Reshaping an antibody Fv against an SH3b domain

The starting design was an antibody Fv that laid its long heavy-chain CDR-H3 loop along the N-terminal strand of the target, an SH3b domain-containing protein from Nitrospinota. All structures here were models, and every gain, loss or lack of change was a computational estimate, not a measurement.

Target sequence: MEELLLDKSHTVHLKPEGEICNRLKQGTRVKIMNKKGNWLHITWRSGKKKGWINCYPQVDQSQSN

Starting design: VH: QVQLVQSGAEVKKPGSSVKVSCKASGGDFSSFYISWVRQAPGQGLEWMGWIYVNNGTTNYAQKFQGRVIITADESSNTAYMELNSLKSEDTAVYYCAKRLLILTSGPGPFSSWFLDIWGQGTMVTVSS VL: DIVLTQTPLSLPVSLGDQASISCRSSQSLLDSDGNNYLHWYLQKPGQSPKLLIYKVSNRFSGVPDRFSGSGSGTDFTLKISRVEAEDLGVYFCSQVNKNGQVTFGAGTKLELK

In silico complex, binder last:
Amino acid sequence: MEELLLDKSHTVHLKPEGEICNRLKQGTRVKIMNKKGNWLHITWRSGKKKGWINCYPQVDQSQSN
Amino acid sequence: QVQLVQSGAEVKKPGSSVKVSCKASGGDFSSFYISWVRQAPGQGLEWMGWIYVNNGTTNYAQKFQGRVIITADESSNTAYMELNSLKSEDTAVYYCAKRLLILTSGPGPFSSWFLDIWGQGTMVTVSS
Amino acid sequence: DIVLTQTPLSLPVSLGDQASISCRSSQSLLDSDGNNYLHWYLQKPGQSPKLLIYKVSNRFSGVPDRFSGSGSGTDFTLKISRVEAEDLGVYFCSQVNKNGQVTFGAGTKLELK
Repeated sequence: MEELLLDKSHTVHLKPEGEICNRLKQGTRVKIMNKKGNWLHITWRSGKKKGWINCYPQVDQSQSN
Repeated sequence: QVQLVQSGAEVKKPGSSVKVSCKASGGDFSSFYISWVRQAPGQGLEWMGWIYVNNGTTNYAQKFQGRVIITADESSNTAYMELNSLKSEDTAVYYCAKRLLILTSGPGPFSSWFLDIWGQGTMVTVSS
Repeated sequence: DIVLTQTPLSLPVSLGDQASISCRSSQSLLDSDGNNYLHWYLQKPGQSPKLLIYKVSNRFSGVPDRFSGSGSGTDFTLKISRVEAEDLGVYFCSQVNKNGQVTFGAGTKLELK
């Protein structure tokens, strides 16, 4: 499982689109277990914690036409 | 913690080849992307290519395409960089380095990365 | 190919000075997600490079707050508010393009006057 650096604060959810169960700070390193749509299933603390974070699109200047 | 330890210094003749090793300890080696970066004496950094250890996929800088071969051996947790047809201009310190992926909030979840863990470097001298 | 041009190539300072290092990209580094994927490394004398700042302005773990980065598109700046002896070395900007290709600037050597 490849390591991933969180570049900002993220809410962690029990399921995709589900209840928030945690919050991870900028600079937290997590491992990617799998992906479901815009949701990443992640683990941290050597596999002791897991949950889902959302990769929502940011508003940007180059949005597709 | 991940560490990358490289093979020792080498002296080579023009026209020969060199193969530098990079042994990883800690972490999940099969999940690593390992880059090779060189630095000629008194000069800047030059990226040569990377390998994804899991499936052996490589990506080479155009300047080195056809001369560089990057490989990995999962059984020994070791990546290798081979540079062929050596010239005096290839005299440099050669580094291996591991990528750290950055999560983005955009439509492409893994659009960038940087090199967070570097080996100690291997001096390769090419002279007649 | 993306070319990163650093200025100055050599920056003599006294300890306690503010230092400013420029990196200019031949193409915009602004991604469709609104981020610029421009990173800064420091190579201290006799050492391997180490990451200093990622994505223009984010300090990596253990990097003091006297380091700051700014910029967007093609023009980026690294500033050191008060130079300390441990800050001496060569600073490189770097980018990774959409094809996974990496380029570095030529480097800026921060050295004592």

Numbering runs sequentially along each chain, not by an antibody convention. Heavy Leu101 and Leu103 formed backbone hydrogen bonds with target Leu5, while heavy Leu100, heavy Phe114 and light Tyr54 gathered around its side chain. Salt bridges joined heavy Arg99 to target Glu2, heavy Asp116 to target Arg29, and light Lys55 to target Asp7. Each candidate was built on the best design so far, the baseline, and compared with it.

We begin in CDR-H3 with heavy p.Phe110Ile, which was predicted to be neutral. The phenylalanine had no stable contact with the target, whereas the isoleucine settled against target Leu4 and Leu40. A branched hydrocarbon suited those leucines chemically, but the new contacts did not translate into an advantage.

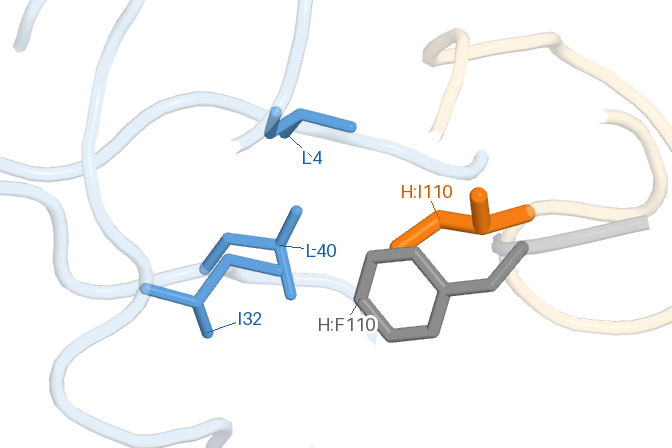
Heavy p.Phe110Ile near target Leu4, Ile32 and Leu40, with the old side chain gray, the new one orange and target residues blue. In every panel, a dashed line is a polar contact in that particular model; the description keeps to bonds found in a majority of the models.

A larger ring at the same position, heavy p.Phe110Trp, was also expected to make little difference. The tryptophan reached Asn65, the polar residue at the target's C-terminus, which probably offered little shelter to so large an aromatic group.

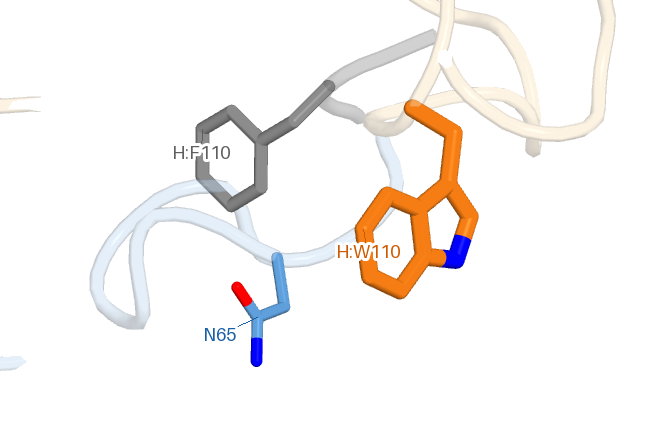
Heavy p.Phe110Trp and target Asn65, with the old binder laid onto the new pose.

Heavy p.Arg99Val/p.Thr104Ile brought a large predicted loss. Arg99 had paired with target Glu2, and Thr104 had only grazed target Asp7 and Cys55. After the swaps, the complex could not be modelled reliably. Valine cannot replace a salt bridge, which made it a plausible cause, although the effects of the two swaps could not be separated.

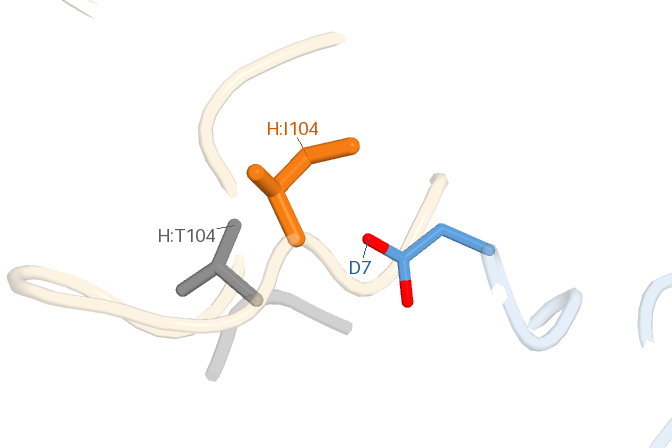
Heavy p.Thr104Ile beside target Asp7.

With heavy p.Phe110Tyr, predicted binding was essentially unchanged. The tyrosine rested on target Ile32, where the phenylalanine had found no lasting partner. Different hydrophobic side chains at this position had thus found different neighbours to no benefit, suggesting a loosely constrained part of the loop.

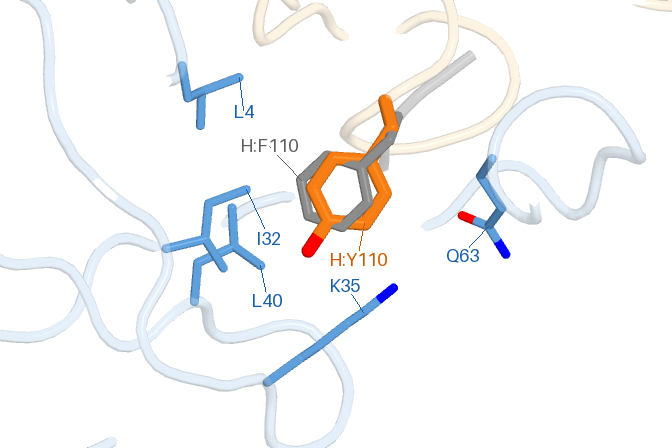
Heavy p.Phe110Tyr among target Leu4, Ile32, Lys35 and Leu40.

Next door, heavy p.Pro109Glu was predicted to be neutral. The proline had leaned on target Cys55, and the glutamate made no persistent contact. Apparently neither that contact nor the rigidity of the proline ring was essential.

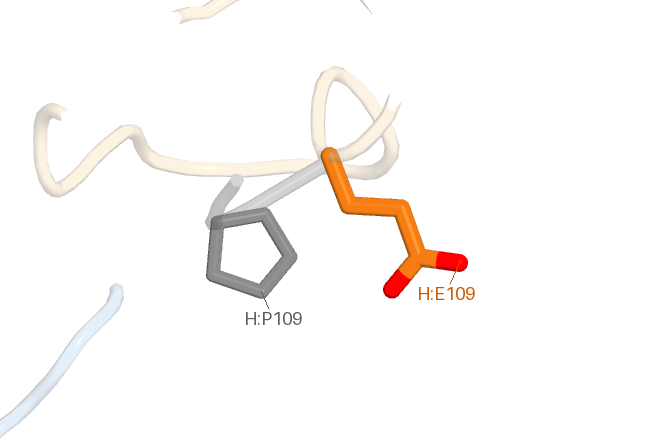
Heavy p.Pro109Glu, with the old binder laid onto the new pose and no target residue close enough to be drawn.

Heavy p.Phe114Tyr was expected to hurt. Both rings lay against target Leu5, so the contacts alone did not explain the loss. One possibility was that the added hydroxyl, which needs water or a hydrogen-bonding partner, sat poorly in the hydrophobic cluster around that leucine.

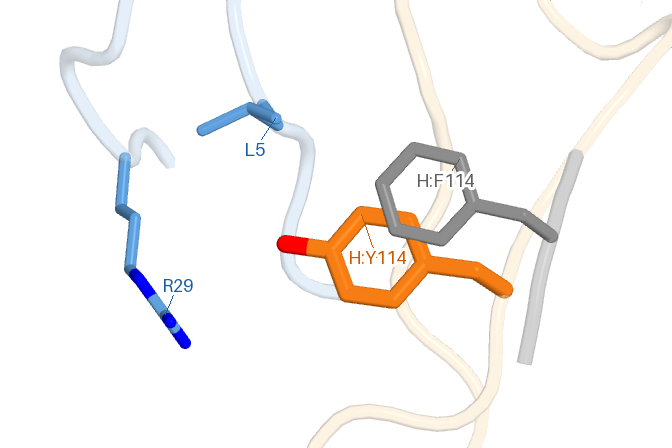
Heavy p.Phe114Tyr with target Leu5 and Arg29.

In CDR-L1, light p.Asp33Gly produced no appreciable predicted change. Neither residue engaged the target consistently, which fitted the tolerance for removing both a charge and a side chain.

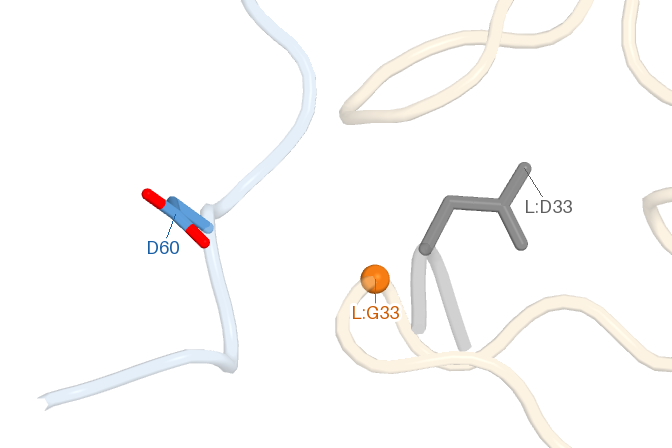
Light p.Asp33Gly near target Asp60.

Heavy p.Ile102Ser was expected neither to help nor to hurt. The isoleucine had lain against target Asp7, while the serine merely brushed target Leu4 and Leu5. Elsewhere, heavy Pro107 gained contact with target Tyr56. A hydrocarbon is an indifferent partner for aspartate, so perhaps little had been given up.

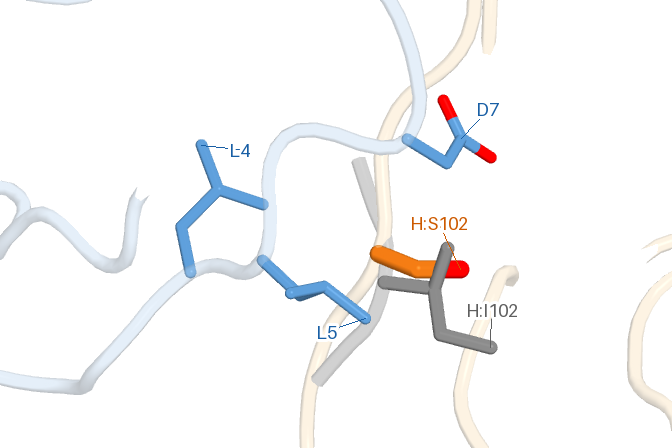
Heavy p.Ile102Ser with target Leu4, Leu5 and Asp7.

The candidate carrying heavy p.Gly108Glu/p.Asp116Glu was predicted to bind more tightly. Position 108 had no regular contact before or after. Asp116 had bridged to target Arg29 but also sat close to the negatively charged target Glu3, and the longer Glu116 kept the bridge without that close approach. Relief of repulsion was a reasonable reading, though an effect of Glu108 on the loop could not be excluded. Both swaps entered the baseline.

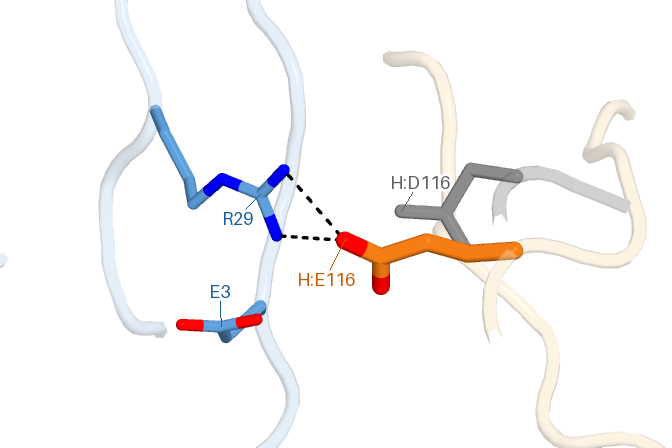
Heavy p.Asp116Glu with target Glu3 and Arg29.

Against this new baseline, heavy p.Ser31Lys in CDR-H1 was predicted to be neutral. The serine had touched target Met1 and Glu2, while the lysine touched only Met1 and formed no salt bridge with the acid. Farther away, heavy Pro109 picked up target Lys35, heavy Leu103 lost its contact with target Leu40, and heavy Ser105 lost a hydrogen bond to target Lys8. Placing a positive charge near an acid was evidently not enough.

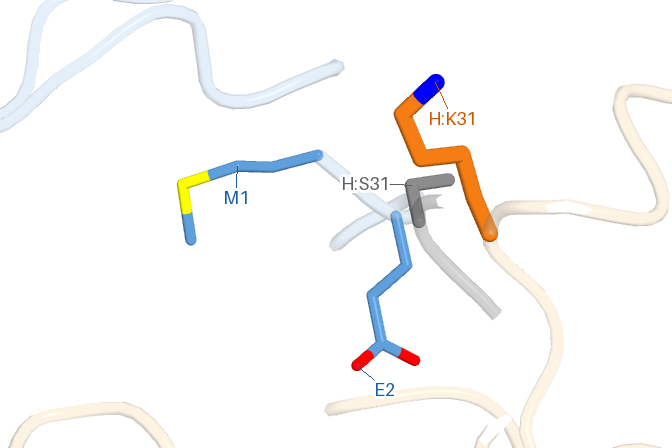
Heavy p.Ser31Lys with target Met1 and Glu2.

Heavy p.Leu103Asp was predicted to be strongly deleterious. In the baseline, the leucine nestled against target Leu4, Leu40 and Cys55, and its backbone hydrogen-bonded to target Leu5. With aspartate there, no dependable binding arrangement emerged. The likely reason was that a short, charged side chain gave up the hydrophobic packing and was costly to bury among nonpolar neighbours.

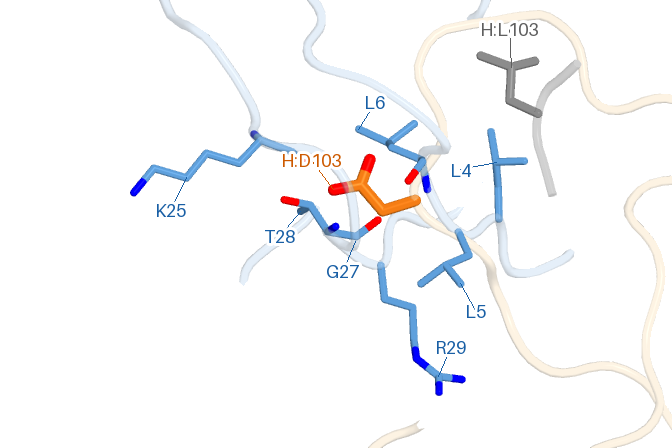
Heavy p.Leu103Asp laid onto the earlier design's pose, with target residues including Leu4, Leu5, Leu6 and Arg29.

Heavy p.Glu116Tyr left predicted binding about where it was. The salt bridge to target Arg29 gave way to a hydrogen bond and packing against the same arginine. Tyrosine can offer arginine both a hydroxyl and a flat ring, so this position seemed not to require a negative charge. The baseline kept Glu116.

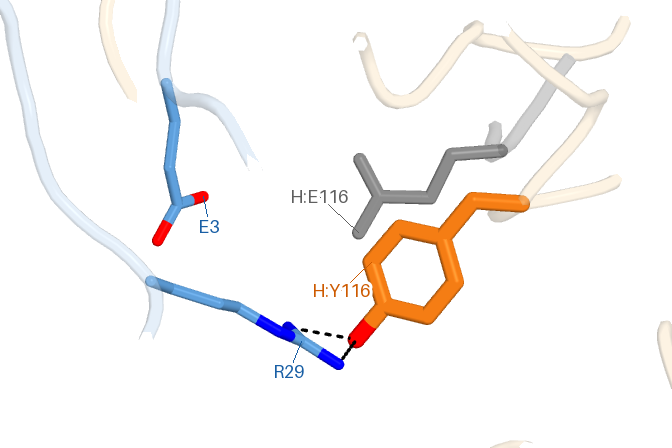
Heavy p.Glu116Tyr with target Glu3 and Arg29.

For heavy p.Gly106Trp, the predicted effect was neutral. The glycine had made a backbone hydrogen bond with target Cys55, and the tryptophan instead spread across target Ile32, Lys35 and Leu40. Meanwhile, heavy Ser105 let go of target Lys8, heavy Pro109 of target Cys55, and heavy Phe110 of target Ile32, a contact it made in this baseline. The bulky ring appeared to trade one set of interactions for another.

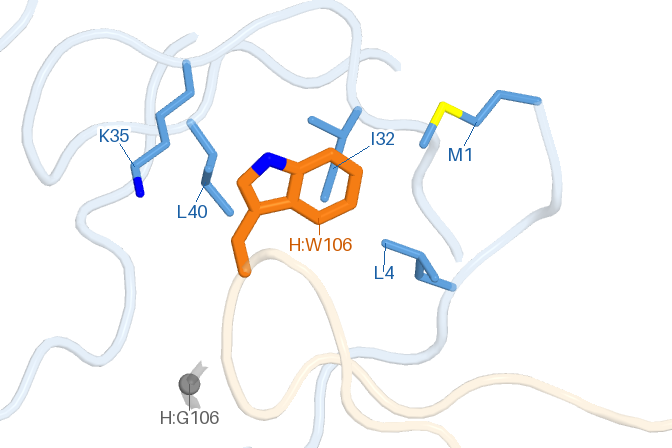
Heavy p.Gly106Trp near target Ile32, Lys35 and Leu40, with the old binder laid onto the new pose.

Heavy p.Arg99Gln/p.Leu100Ser was predicted to bind much more weakly. The arginine had supplied the salt bridge to target Glu2, and the leucine had covered part of target Leu5. With two neutral polar residues in their place, the Fv could not be positioned on the target with any certainty. The lost charge, the lost hydrophobic cover, or both could have been responsible.

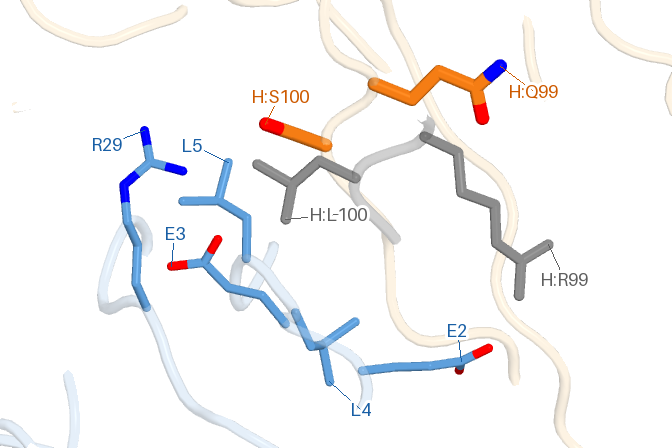
Heavy p.Arg99Gln/p.Leu100Ser beside target Glu2 through Leu5 and Arg29.

In CDR-L2, light p.Phe60Val was expected to have little effect. The phenylalanine had only skimmed target Arg29, and the valine made no lasting contact. Heavy Lys98 gained a salt bridge with target Glu3, while heavy Leu103 lost touch with target Leu40. The ring seemed to have been peripheral.

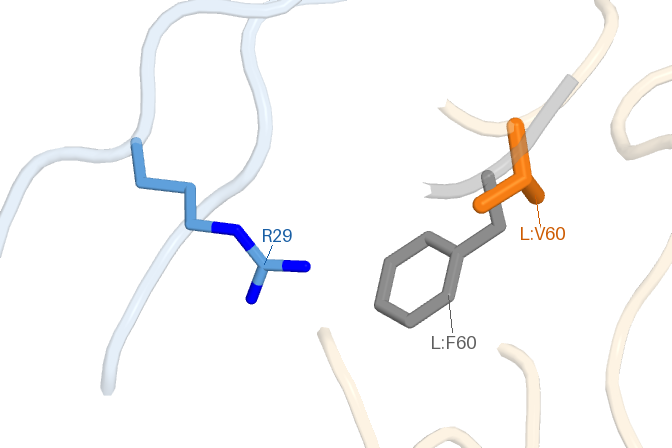
Light p.Phe60Val and target Arg29.

Heavy p.Arg99Lys/light p.Asn58Gln gave a large predicted loss. Light Gln58 preserved the asparagine's hydrogen bond to target Gln26, but heavy Lys99, though still positive, failed to hold target Glu2. This suggested that the reach and forked hydrogen-bonding group of arginine mattered beyond its charge. All three candidates lacking Arg99 had fared much worse, but each carried another swap, so its role remained an inference.

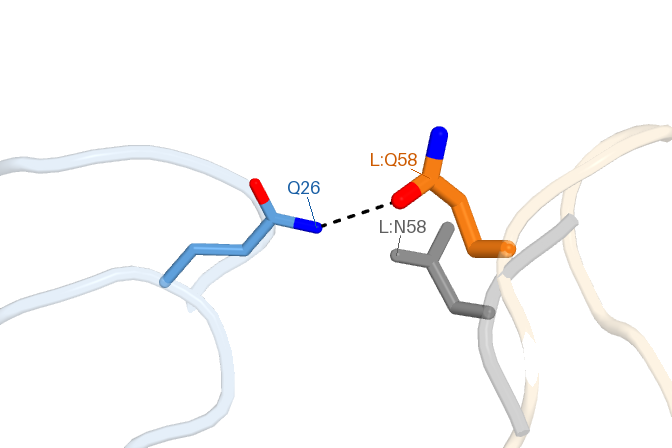
Light p.Asn58Gln and target Gln26.

Heavy p.Tyr52Lys, in CDR-H2, was predicted to be beneficial. Neither side chain had a sustained contact with the target. Elsewhere, heavy Pro109 gained target Lys35, while the contacts of heavy Leu103 with target Leu40 and heavy Ser105 with target Lys8 disappeared. The same shifts had accompanied the neutral heavy p.Ser31Lys, so they did not explain the gain. Lys52 was carried into the baseline.

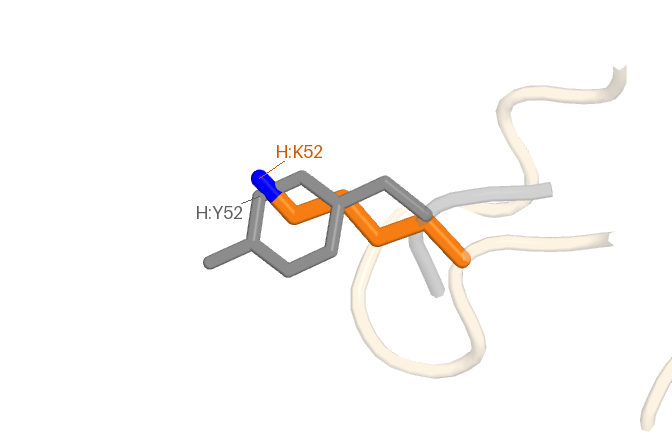
Heavy p.Tyr52Lys, with no target residue close enough to be drawn.

Heavy p.Leu103Phe was expected to help. In this baseline, the leucine packed only against target Leu4. The phenylalanine reached target Leu4, Leu6, Asp7, His10, Ile53, Cys55 and Pro57, and its backbone hydrogen-bonded to target Leu5. Heavy Pro107 gained a backbone hydrogen bond to target Lys35 and contact with target Tyr56, and heavy Pro109 reached target Leu40, although heavy Ile102 came away from target Asp7. The broader ring probably filled a largely hydrophobic hollow better than leucine did, a reading that also fitted the large predicted loss with aspartate. This swap was kept.

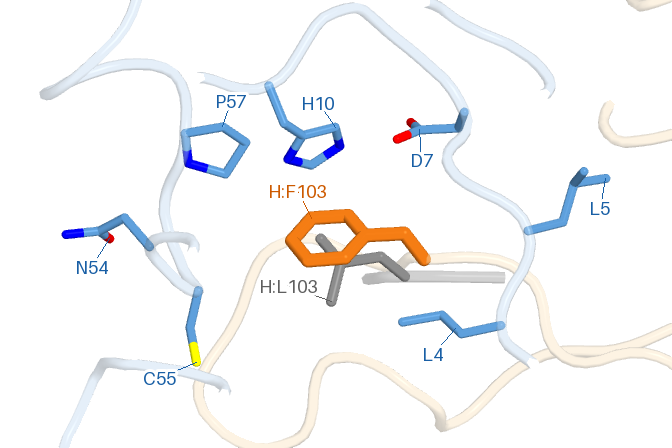
Heavy p.Leu103Phe among target Leu4, Leu5, Asp7, His10, Cys55 and Pro57.

The best design overall therefore carried heavy p.Tyr52Lys/p.Leu103Phe/p.Gly108Glu/p.Asp116Glu, with the light chain unchanged. Its interface was modelled with confidence, and it showed a large predicted gain over the start.

Final design: VH: QVQLVQSGAEVKKPGSSVKVSCKASGGDFSSFYISWVRQAPGQGLEWMGWIKVNNGTTNYAQKFQGRVIITADESSNTAYMELNSLKSEDTAVYYCAKRLLIFTSGPEPFSSWFLEIWGQGTMVTVSS VL: DIVLTQTPLSLPVSLGDQASISCRSSQSLLDSDGNNYLHWYLQKPGQSPKLLIYKVSNRFSGVPDRFSGSGSGTDFTLKISRVEAEDLGVYFCSQVNKNGQVTFGAGTKLELK

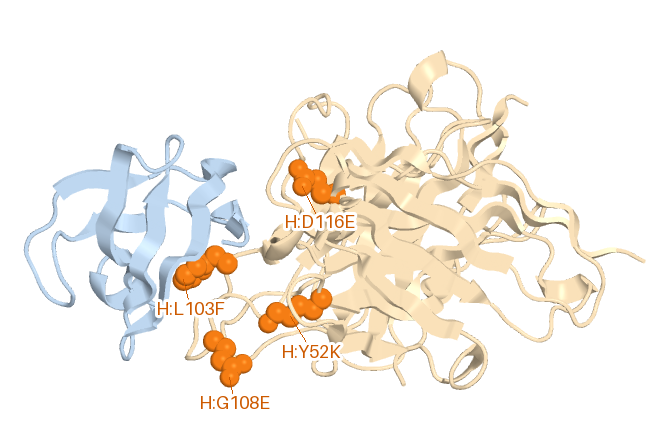
The whole final complex, with the target pale blue, the binder pale orange and the side chains that differ from the start as orange spheres.

What, then, did this target want? The predictions favored a CDR-H3 paired with its N-terminal strand through the backbones of heavy Leu101 and Phe103. They favored a large hydrophobic side chain at heavy 103, with phenylalanine the best of those tried, and nonpolar cover for target Leu5 from heavy Leu100 and Phe114. Around that core, they pointed to arginine at heavy 99 for target Glu2, and to a partner for target Arg29 at heavy 116, either glutamate or tyrosine, that avoided placing a negative charge beside target Glu3. The light chain's contacts from Tyr54, Lys55 and Asn58 persisted, though none was tested alone, and heavy Lys52 was favored for reasons the contacts did not reveal.

The predictions argued against an acid at heavy 103, a hydroxyl on the ring at heavy 114, and probably any of the tested replacements for heavy Arg99, even lysine. New contacts from heavy 106 and 110 brought no advantage, so the predictions favored filling the hollow beside the target's strand over adding bulk farther along the loop.